Mutational analysis of a minibinder against a Bacteroidota Hsp90 activator-like protein

The starting design was an 83-residue minibinder that lay against its target mainly through the second of its two helices. The target was an Activator of Hsp90 ATPase homologue 1/2-like C-terminal domain-containing protein from Bacteroidota, possibly represented here by a single domain. All structures and changes in binding were computed, and none was checked by experiment.

Target sequence: MEIIFVETKYIKKMNNYTYTFETSRSAKEIFELLLTIKKWWSGIHNETITGNSLQLNDEFSFSAGGGMHFSKQKLVELIPDTKIVWLVTESNLSFLDNPTEWENTKLVFNIFEKGGKTHVQFSHVGLNQQIECYEGCSTAWTQYLHNLKNKLNSI

Starting binder sequence: QSIEERIAELEAEIAALEIKLPIIEPKRKEAKEAGENTSGVDDEIEQLKLKLKYLYNMAYALKKRLTKKLKKKKRERRRRRRR

This is the structural model for those sequences.
Amino acid sequence: MEIIFVETKYIKKMNNYTYTFETSRSAKEIFELLLTIKKWWSGIHNETITGNSLQLNDEFSFSAGGGMHFSKQKLVELIPDTKIVWLVTESNLSFLDNPTEWENTKLVFNIFEKGGKTHVQFSHVGLNQQIECYEGCSTAWTQYLHNLKNKLNSI
Amino acid sequence: QSIEERIAELEAEIAALEIKLPIIEPKRKEAKEAGENTSGVDDEIEQLKLKLKYLYNMAYALKKRLTKKLKKKKRERRRRRRR
């Protein structure tokens, strides 16, 4: 009887979408800017943002692409100059077979100073390669966050 | 608004953006040949490409849904004709 060596099938590691950048702006400046949703999550896909985003338990809605992308976020963690976490409480990505797939995912910003620079790390916890919109939604995140990075670092 | 109408709107937006790249890319080439900083126009090109990629993904997803809708409608017409 031949021993069948089944090569361990590479289990594709599911990585949450992450975007990281550096800036010479202070952690306080970045923290305050990120709480002002209209300043960074706008200007690309005809977005409408309604609600509040300054205090723990505040909620805002985001609508883009003629309403094909709708989500509602609740501020569930807020550590001054350091961390912002939004829980996605509602999702209607109406172009998808599973329009609610963002629900119970989290939008996470970590901010820290190192080497004379402020580092900003964004992660969408629950947005991985198994999610229907991963390619499209990751592309949109990169648009918004790359635009934010460039605005902060322009001379 | 129907799925077909949303697809048509996306395809119109895609076509409009696809026209912009041939206009902007020569401007980048001219700036580079003139020794100018191209970082601003490089960013504009990158943002257009990302927007097109996103719109392609949206259109693909809607077309997949339309195919499913048409197959369901065909099955329902067959059932009604048998009654």
């Amino acid at each position: 009887m031949e021993i069948i060596f089944v090569e361990t099938k590479y289990i594709k590691k599911m990585n949450n979408y992450t975007y990281t950048f550096e800036t010479s702006r202070s952690a306080k400046e970045i923290f305050e800017l990120l709480l002002t949703i209209k300043k960074w999550w706008s200007g690309i896909h005809n977005e409408t943002i309604t609600g509040n985003s300054l205090q723990l338990n505040d909620e805002f809605s985001f609508s883009a692409g003629g309403g094909m992308h709708f989500s509602k976020q609740k501020l569930v963690e807020l550590i001054p100059d350091t961390k912002i976490v939004w829980l996605v409480t509602e999702s209607n990505l109406s172009f998808l077979d599973n329009p609610t797939e963002w629900e119970n995912t989290k939008l996470v910003f970590n901010i820290f100073e190192k080497g004379g620079k402020t580092h900003v790390q964004f992660s969408h916890v629950g947005l991985n390669q198994q999610i229907e919109c991963y390619e499209g939604c990751s592309t949109a995140w990169t648009q918004y966050l790359h635009n934010l990075k460039n605005k902060l670092n322009s001379i | 608004q129907s799925i077909e109408e949303r697809i048509a709107e996306l395809e119109a937006e895609i076509a409009a953006l696809e026209i912009k790249l041939p206009i902007i890319e020569p401007k980048r080439k001219e700036a580079k040949e003139a020794g100018e900083n191209t970082s601003g126009v490089d960013d504009e090109i990158e943002q257009l490409k990302l927007k097109l990629k996103y719109l392609y993904n949206m259109a693909y997803a809607l077309k997949k849904r339309l195919t499913k809708k048409l197959k369901k409608k065909k099955r329902e017409r067959r059932r009604r004709r048998r009654r």

Near the beginning of helix 2, binder D43 hydrogen-bonded to target H146 and N150. Binder L50, K53, Y54 and N57 followed the target helix that carries G136, T139, A140 and Q143. Farther along, binder M58, A61 and L62 gathered around target loop residue F95, while binder K64 and K68 formed salt bridges with target E132 and D97, respectively. From helix 1, binder R6 and L10 reached target M68. Each candidate was made from, and compared with, the working design, meaning the best design up to that point. All mutations were in the binder.

(1) Q47M/L50N altered two helix 2 residues: Q47 had only grazed the target, whereas L50 had rested on target T139 and Q143. In this variant, the predicted interaction was weakened, and the starting design was kept. The complex could not be modelled reliably, so contacts offered no explanation.

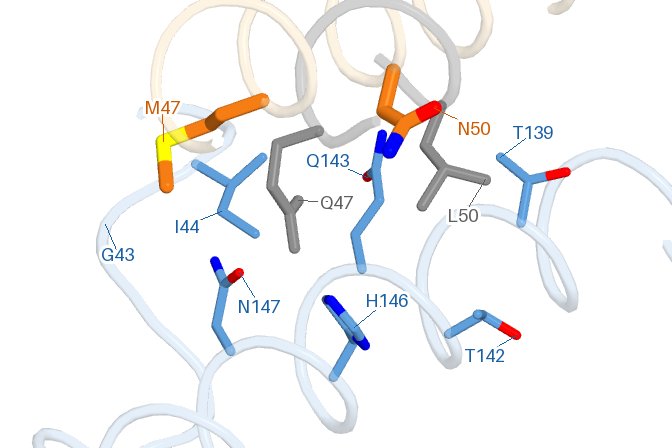
Q47M/L50N near target I44, T139, Q143 and H146, with old side chains in gray, new ones in orange and target residues in blue. These views use one predicted model apiece and draw its polar contacts as dashes; a bond that most other predictions lack is treated as absent in the text.

(2) A61L enlarged a helix 2 alanine that lay against target F95. The modelled grip on the target tightened greatly, and this candidate became the working design. Leucine met the same partner, probably covering more of the aromatic ring than a methyl group could. The gain came even though binder L50 lost contact with target T139.

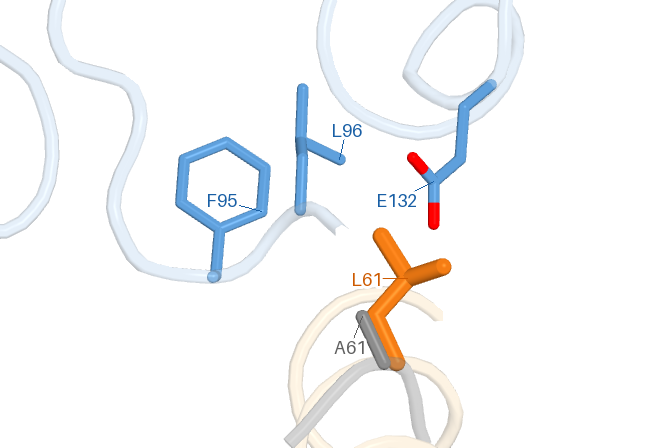
A61L with target F95, L96 and E132.

(3) D43N/N57I changed two polar residues of helix 2. D43 had hydrogen-bonded to target H146 and N150, and N57 had lain on target E135 and G136, bonding to the latter's backbone. The mutant was classified by prediction as affinity-enhancing, and both mutations were carried forward. N43 bonded to and rested on target N150, while I57 covered target E135 and G136. A nonpolar side chain may suit the helix surface left open by glycine, although neither mutation was tested alone.

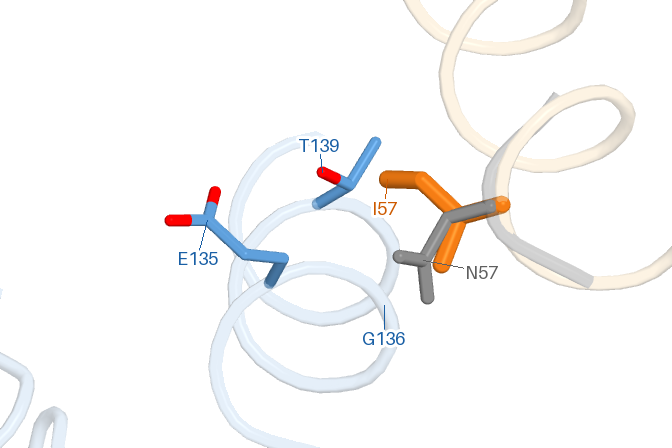
N57I beside target E135, G136 and T139.

(4) E46K/L50F reversed a charge next to target H146 and enlarged the leucine that now touched target T142 and Q143. This helix 2 pair was expected to worsen binding considerably and was dropped. K46 stayed against target H146, and F50 added that histidine to the leucine's partners. Crowding by the ring or an unsuitable positive charge could have been responsible.

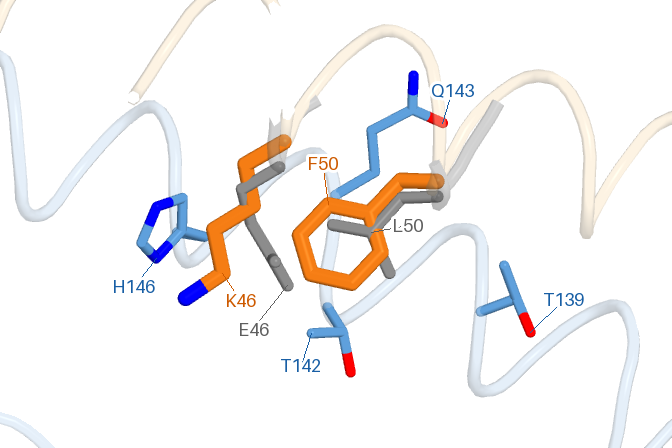
E46K/L50F facing target T139, T142, Q143 and H146.

(5) R6Q/S39T/E76G replaced the helix 1 arginine, which had touched target M68 and bonded to the backbone of target G65 and G66, along with two helix 2 residues lacking stable target contacts. The computed verdict was roughly steady binding, and the working design stood. Q6 kept only the contact with target M68, suggesting that the arginine's hydrogen bonds contributed little.

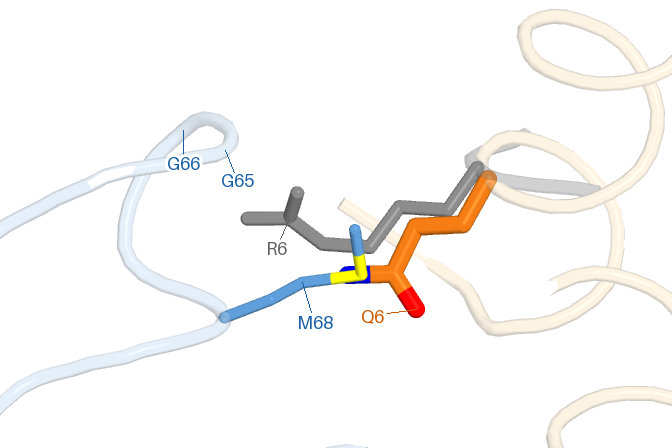
R6Q near target G65, G66 and M68.

(6) K53R/Y54M/K68M affected three contacts on helix 2: K53 with target T139, Y54 with target H45, G136 and A140, and the K68 salt bridge with target D97. The predicted interaction was greatly weakened, and the candidate was discarded. No dependable placement on the target emerged. Loss of the aromatic ring or the charge pair was a plausible but unresolved cause.

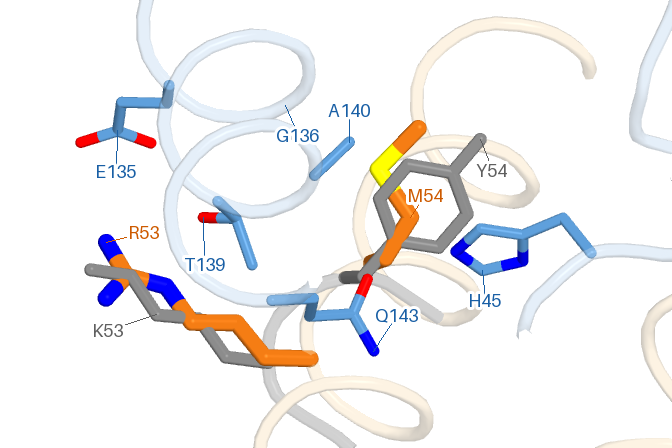
K53R/Y54M with target H45, G136, T139 and A140.

(7) R6Y/L50V put a ring in place of the arginine bonded to target G65 and G66, and shortened the leucine lying on target T142 and Q143. The modelled grip loosened sharply, and neither mutation was kept. Y6 rested on target G65 and M68, V50 scarcely reached the target, and binder M58 lost contact with target M68. Valine may have been too short, and it favors helices less than leucine, but the tyrosine could also have contributed.

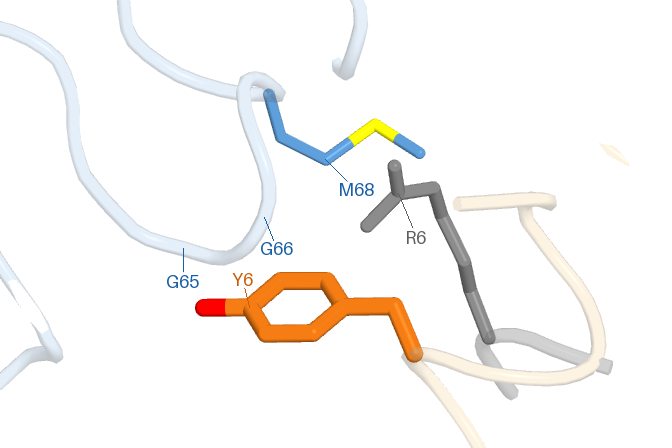
R6Y beside target G65, G66 and M68.

(8) S39R/K53H/I57N changed a serine without a stable partner, the lysine on target T139, and the isoleucine on target E135 and G136. The predicted classification was affinity-reducing, and the candidate was set aside. H53 hydrogen-bonded to target E135 and T139, but N57 touched only target E135. The new bonds may not have compensated for lost nonpolar cover over target G136.

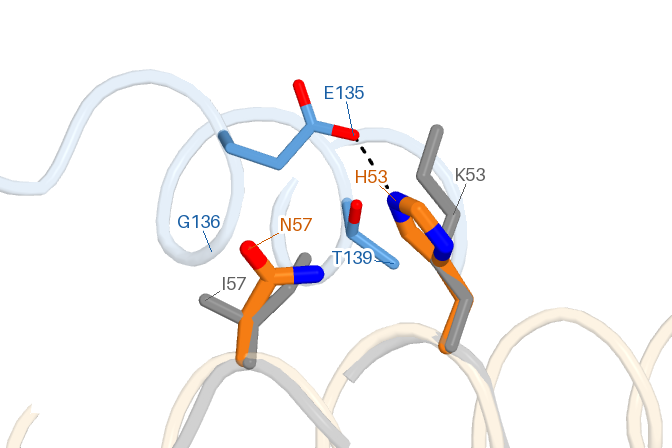
K53H/I57N with target E135, G136 and T139.

(9) K51Y replaced a helix 2 lysine that only brushed target I44 and Q143. The mutation was expected to leave binding much as it was and was not adopted. Tyrosine settled against target I44 and H45, and binder Q47 gained contact with target H146, but this extra packing apparently brought little net benefit.

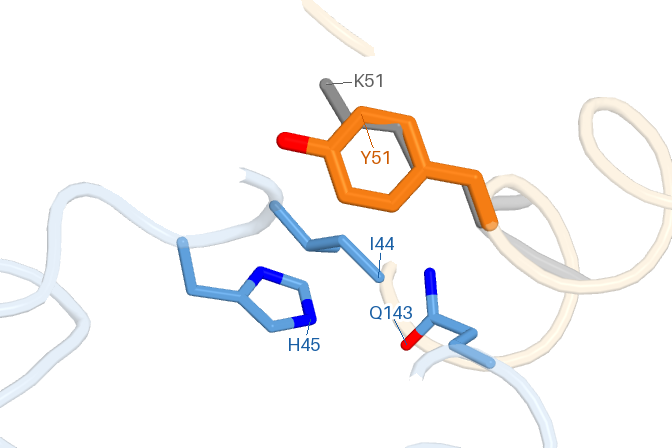
K51Y near target I44, H45 and Q143.

(10) P26A removed a helix 1 proline that had no persistent contact with the target. Computed binding held about steady, and the proline was retained. Alanine also made no lasting contact, so its greater helix-forming tendency seemed to matter little here.

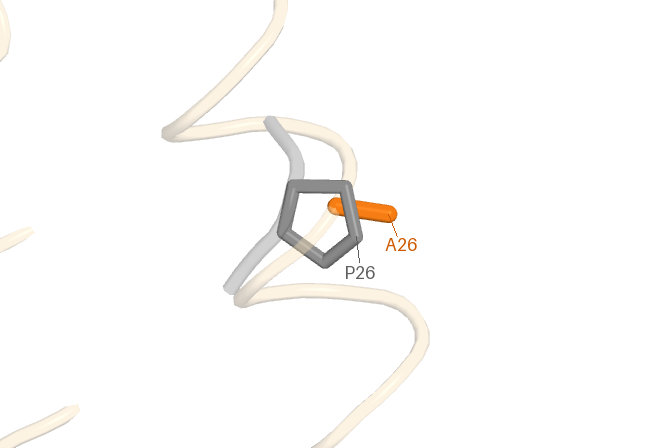
P26A, with no target residue close enough to be drawn.

(11) L61I/R65M changed the leucine on target F95 and a helix 2 arginine that had lain on target F95 and L96 while bonding to the backbone of target S94 and L96. In this variant, the predicted interaction was weakened, and the pair was dropped. Both new residues touched target F95, but binder L62 no longer did, and the salt bridge from binder K64 to target E132 disappeared. Isoleucine, which branches close to the backbone, may have fitted this cluster less well, although its effect was not isolated.

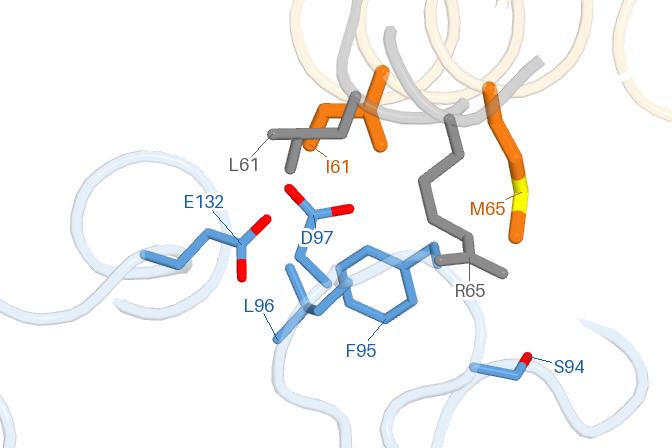
L61I/R65M with target S94, F95, L96, D97 and E132.

(12) L50Y/K53S/Y54L reworked the middle of helix 2, where L50 had met target T142 and Q143, K53 target T139, and Y54 target H45, G136 and A140. The modelled grip loosened greatly, and the working design was unchanged. Y50 additionally reached target H146 and L54 kept the tyrosine's partners, but S53 hardly touched target T139 and binder K64 lost its salt bridge. Redistributing bulk may have disturbed how the helices fitted together.

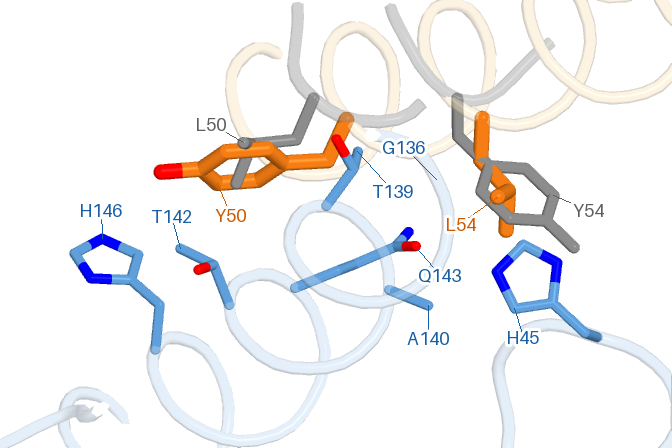
L50Y/Y54L facing target H45, G136, A140, T142, Q143 and H146.

(13) K53N/K64L/R65P replaced three basic residues, which had engaged target T139, target E132 and the target loop from S94 to L96, respectively. The mutant was predicted to be strongly affinity-reducing and was discarded. Its position on the target was too uncertain to assign contacts. Proline may have disrupted helix 2, and leucine could not have maintained the salt bridge.

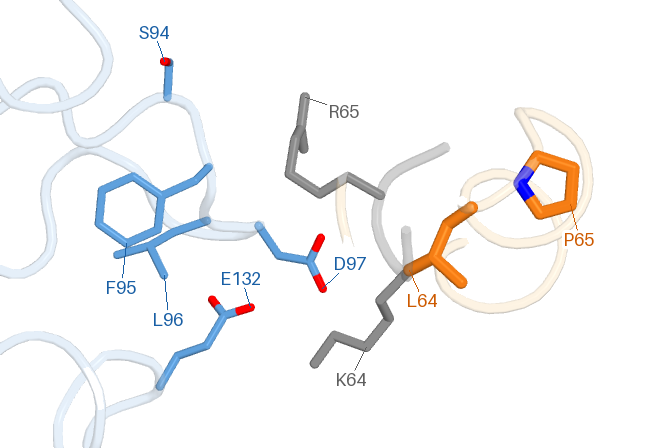
K64L/R65P laid onto the earlier design's pose, near target S94, F95, L96, D97 and E132.

(14) Y54I changed only the tyrosine lying against target H45, G136 and A140. It was expected to worsen binding and was not kept. Isoleucine touched target H45, T139 and A140 but missed target G136, and binder L50 lost target T142. The flat ring probably fitted over the small glycine and alanine better than a branched side chain did.

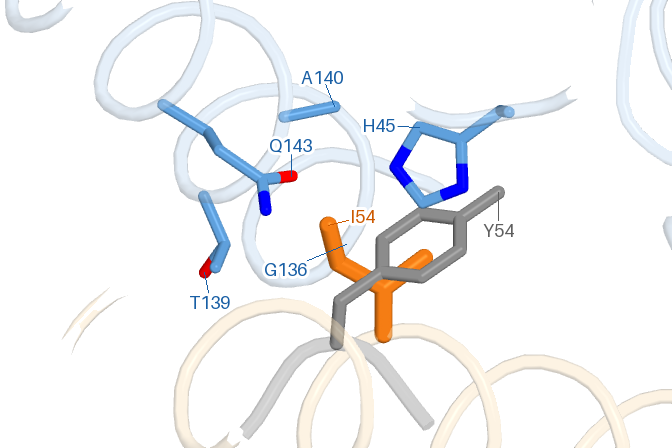
Y54I with target H45, G136, T139 and A140.

(15) R6T/R65I replaced two arginines that had bonded to the target backbone, the first at G65 and G66 and the second at S94 and L96. The computed verdict was little change in binding, and the working design stood. T6 touched target M68, while I65 lay along target F95, L96 and D97. Neither set of hydrogen bonds appeared essential when packing remained.

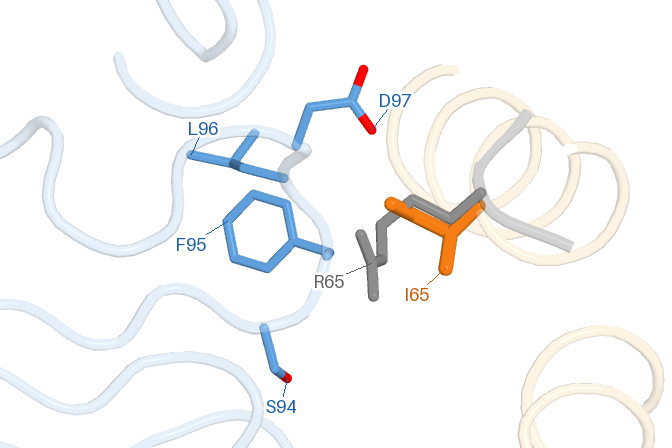
R65I beside target S94, F95, L96 and D97.

(16) R6Q/Y56K/R83Q combined replacement of the arginine beside target G65, G66 and M68 with mutations at two sites lacking stable contacts, in helix 2 and at the C terminus. The predicted interaction was essentially preserved, and the candidate was not adopted. Q6 again touched only target M68, and the other two residues found no partner, consistent with tolerance at these sites.

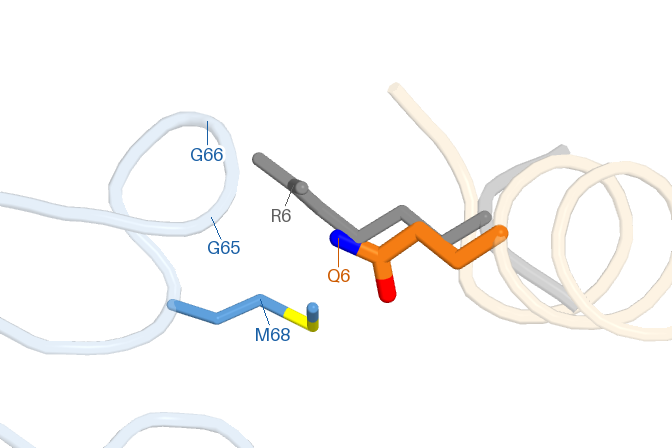
R6Q with target G65, G66 and M68.

(17) S39I/Y54T altered the unengaged serine and shortened the tyrosine spanning target H45, G136 and A140. The modelled grip loosened, and both mutations were dropped. I39 made no stable contact, and T54 exchanged the ring's packing for a hydrogen bond to target Q143. That bond was probably a poor substitute for a broad aromatic surface.

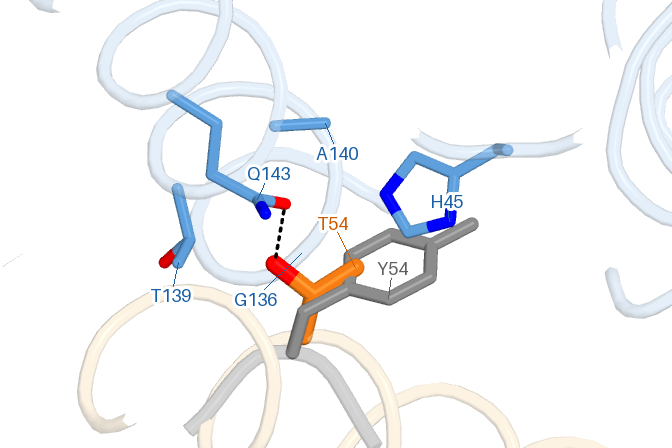
Y54T near target H45, G136, A140 and Q143.

(18) K27Q/E46I/K51Q removed three charges. K27, in helix 1, had no stable target partner, E46 had rested on target H146, and K51 had grazed target I44 and Q143. The predicted classification was affinity-enhancing, and this candidate became the working design. I46 lay against target H146, Q51 hydrogen-bonded to target Q143, and Q27 remained unengaged. Nonpolar contact with the histidine and the new bond may both have helped, but their shares could not be separated.

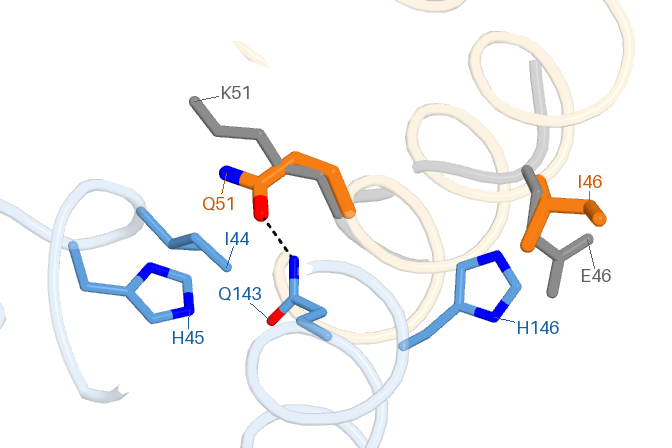
E46I/K51Q with target I44, H45, Q143 and H146.

(19) L10H/G35A changed a helix 1 leucine and a loop glycine, neither in stable contact with the target in the working design. The pair was expected to worsen binding greatly and was not retained. H10 only skimmed target M68, A35 had no partner, and binder N43 lost its hydrogen bond to target N150. These contacts did not explain so large an effect, which might have reflected disturbed packing or loop geometry within the binder.

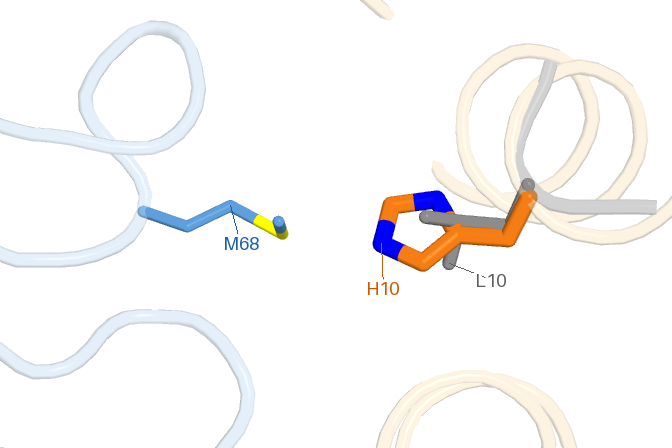
L10H near target M68.

The best design overall was candidate 18, which carried K27Q/D43N/E46I/K51Q/N57I/A61L. It was predicted to bind far better than the starting design, and its interface was modelled with confidence.

Final binder sequence: QSIEERIAELEAEIAALEIKLPIIEPQRKEAKEAGENTSGVDNEIIQLKLQLKYLYIMAYLLKKRLTKKLKKKKRERRRRRRR

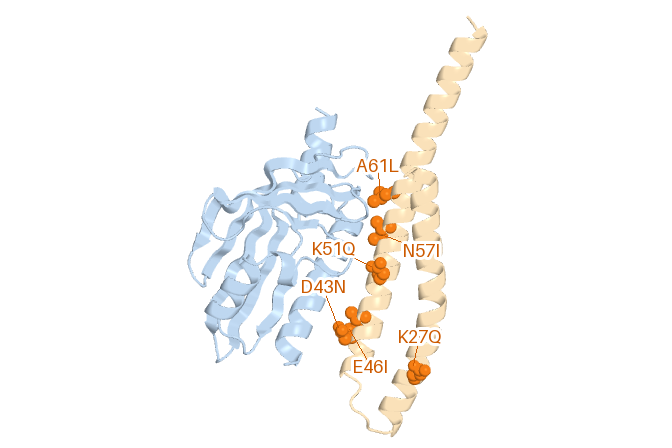
The whole final complex, with the target in pale blue, the binder in pale orange and the side chains that differ from the start as orange spheres.

The predictions favored a long binder helix with nonpolar side chains fitted to two target patches. Target F95 was surrounded by binder M58, L61, L62 and R65, and leucine in place of alanine at position 61 gave the only gain traceable to a single mutation. Along the target helix, the favored binder residues were an aromatic Y54 by target H45 and A140, a nonpolar I57 over target G136, and a medium-sized L50 on target T142 and Q143. Binder I46, against target H146, and the neutral amides N43 and Q51, bonding to target N150 and Q143, were favored as parts of combinations. The best model also retained binder K53 on target T139 and salt bridges from binder K64 to target E132 and from binder R65 and K68 to target D97.

The predictions argued against replacing binder Y54 with a smaller, nonaromatic residue. On evidence from combined mutations only, they also disfavored replacing binder L50 or K53, placing isoleucine at position 61 or proline at 65, and introducing L10H/G35A. Binder position 6 tolerated glutamine or threonine, and added contacts did not by themselves ensure better predicted binding. Side chains of suitable size and shape appeared to matter more.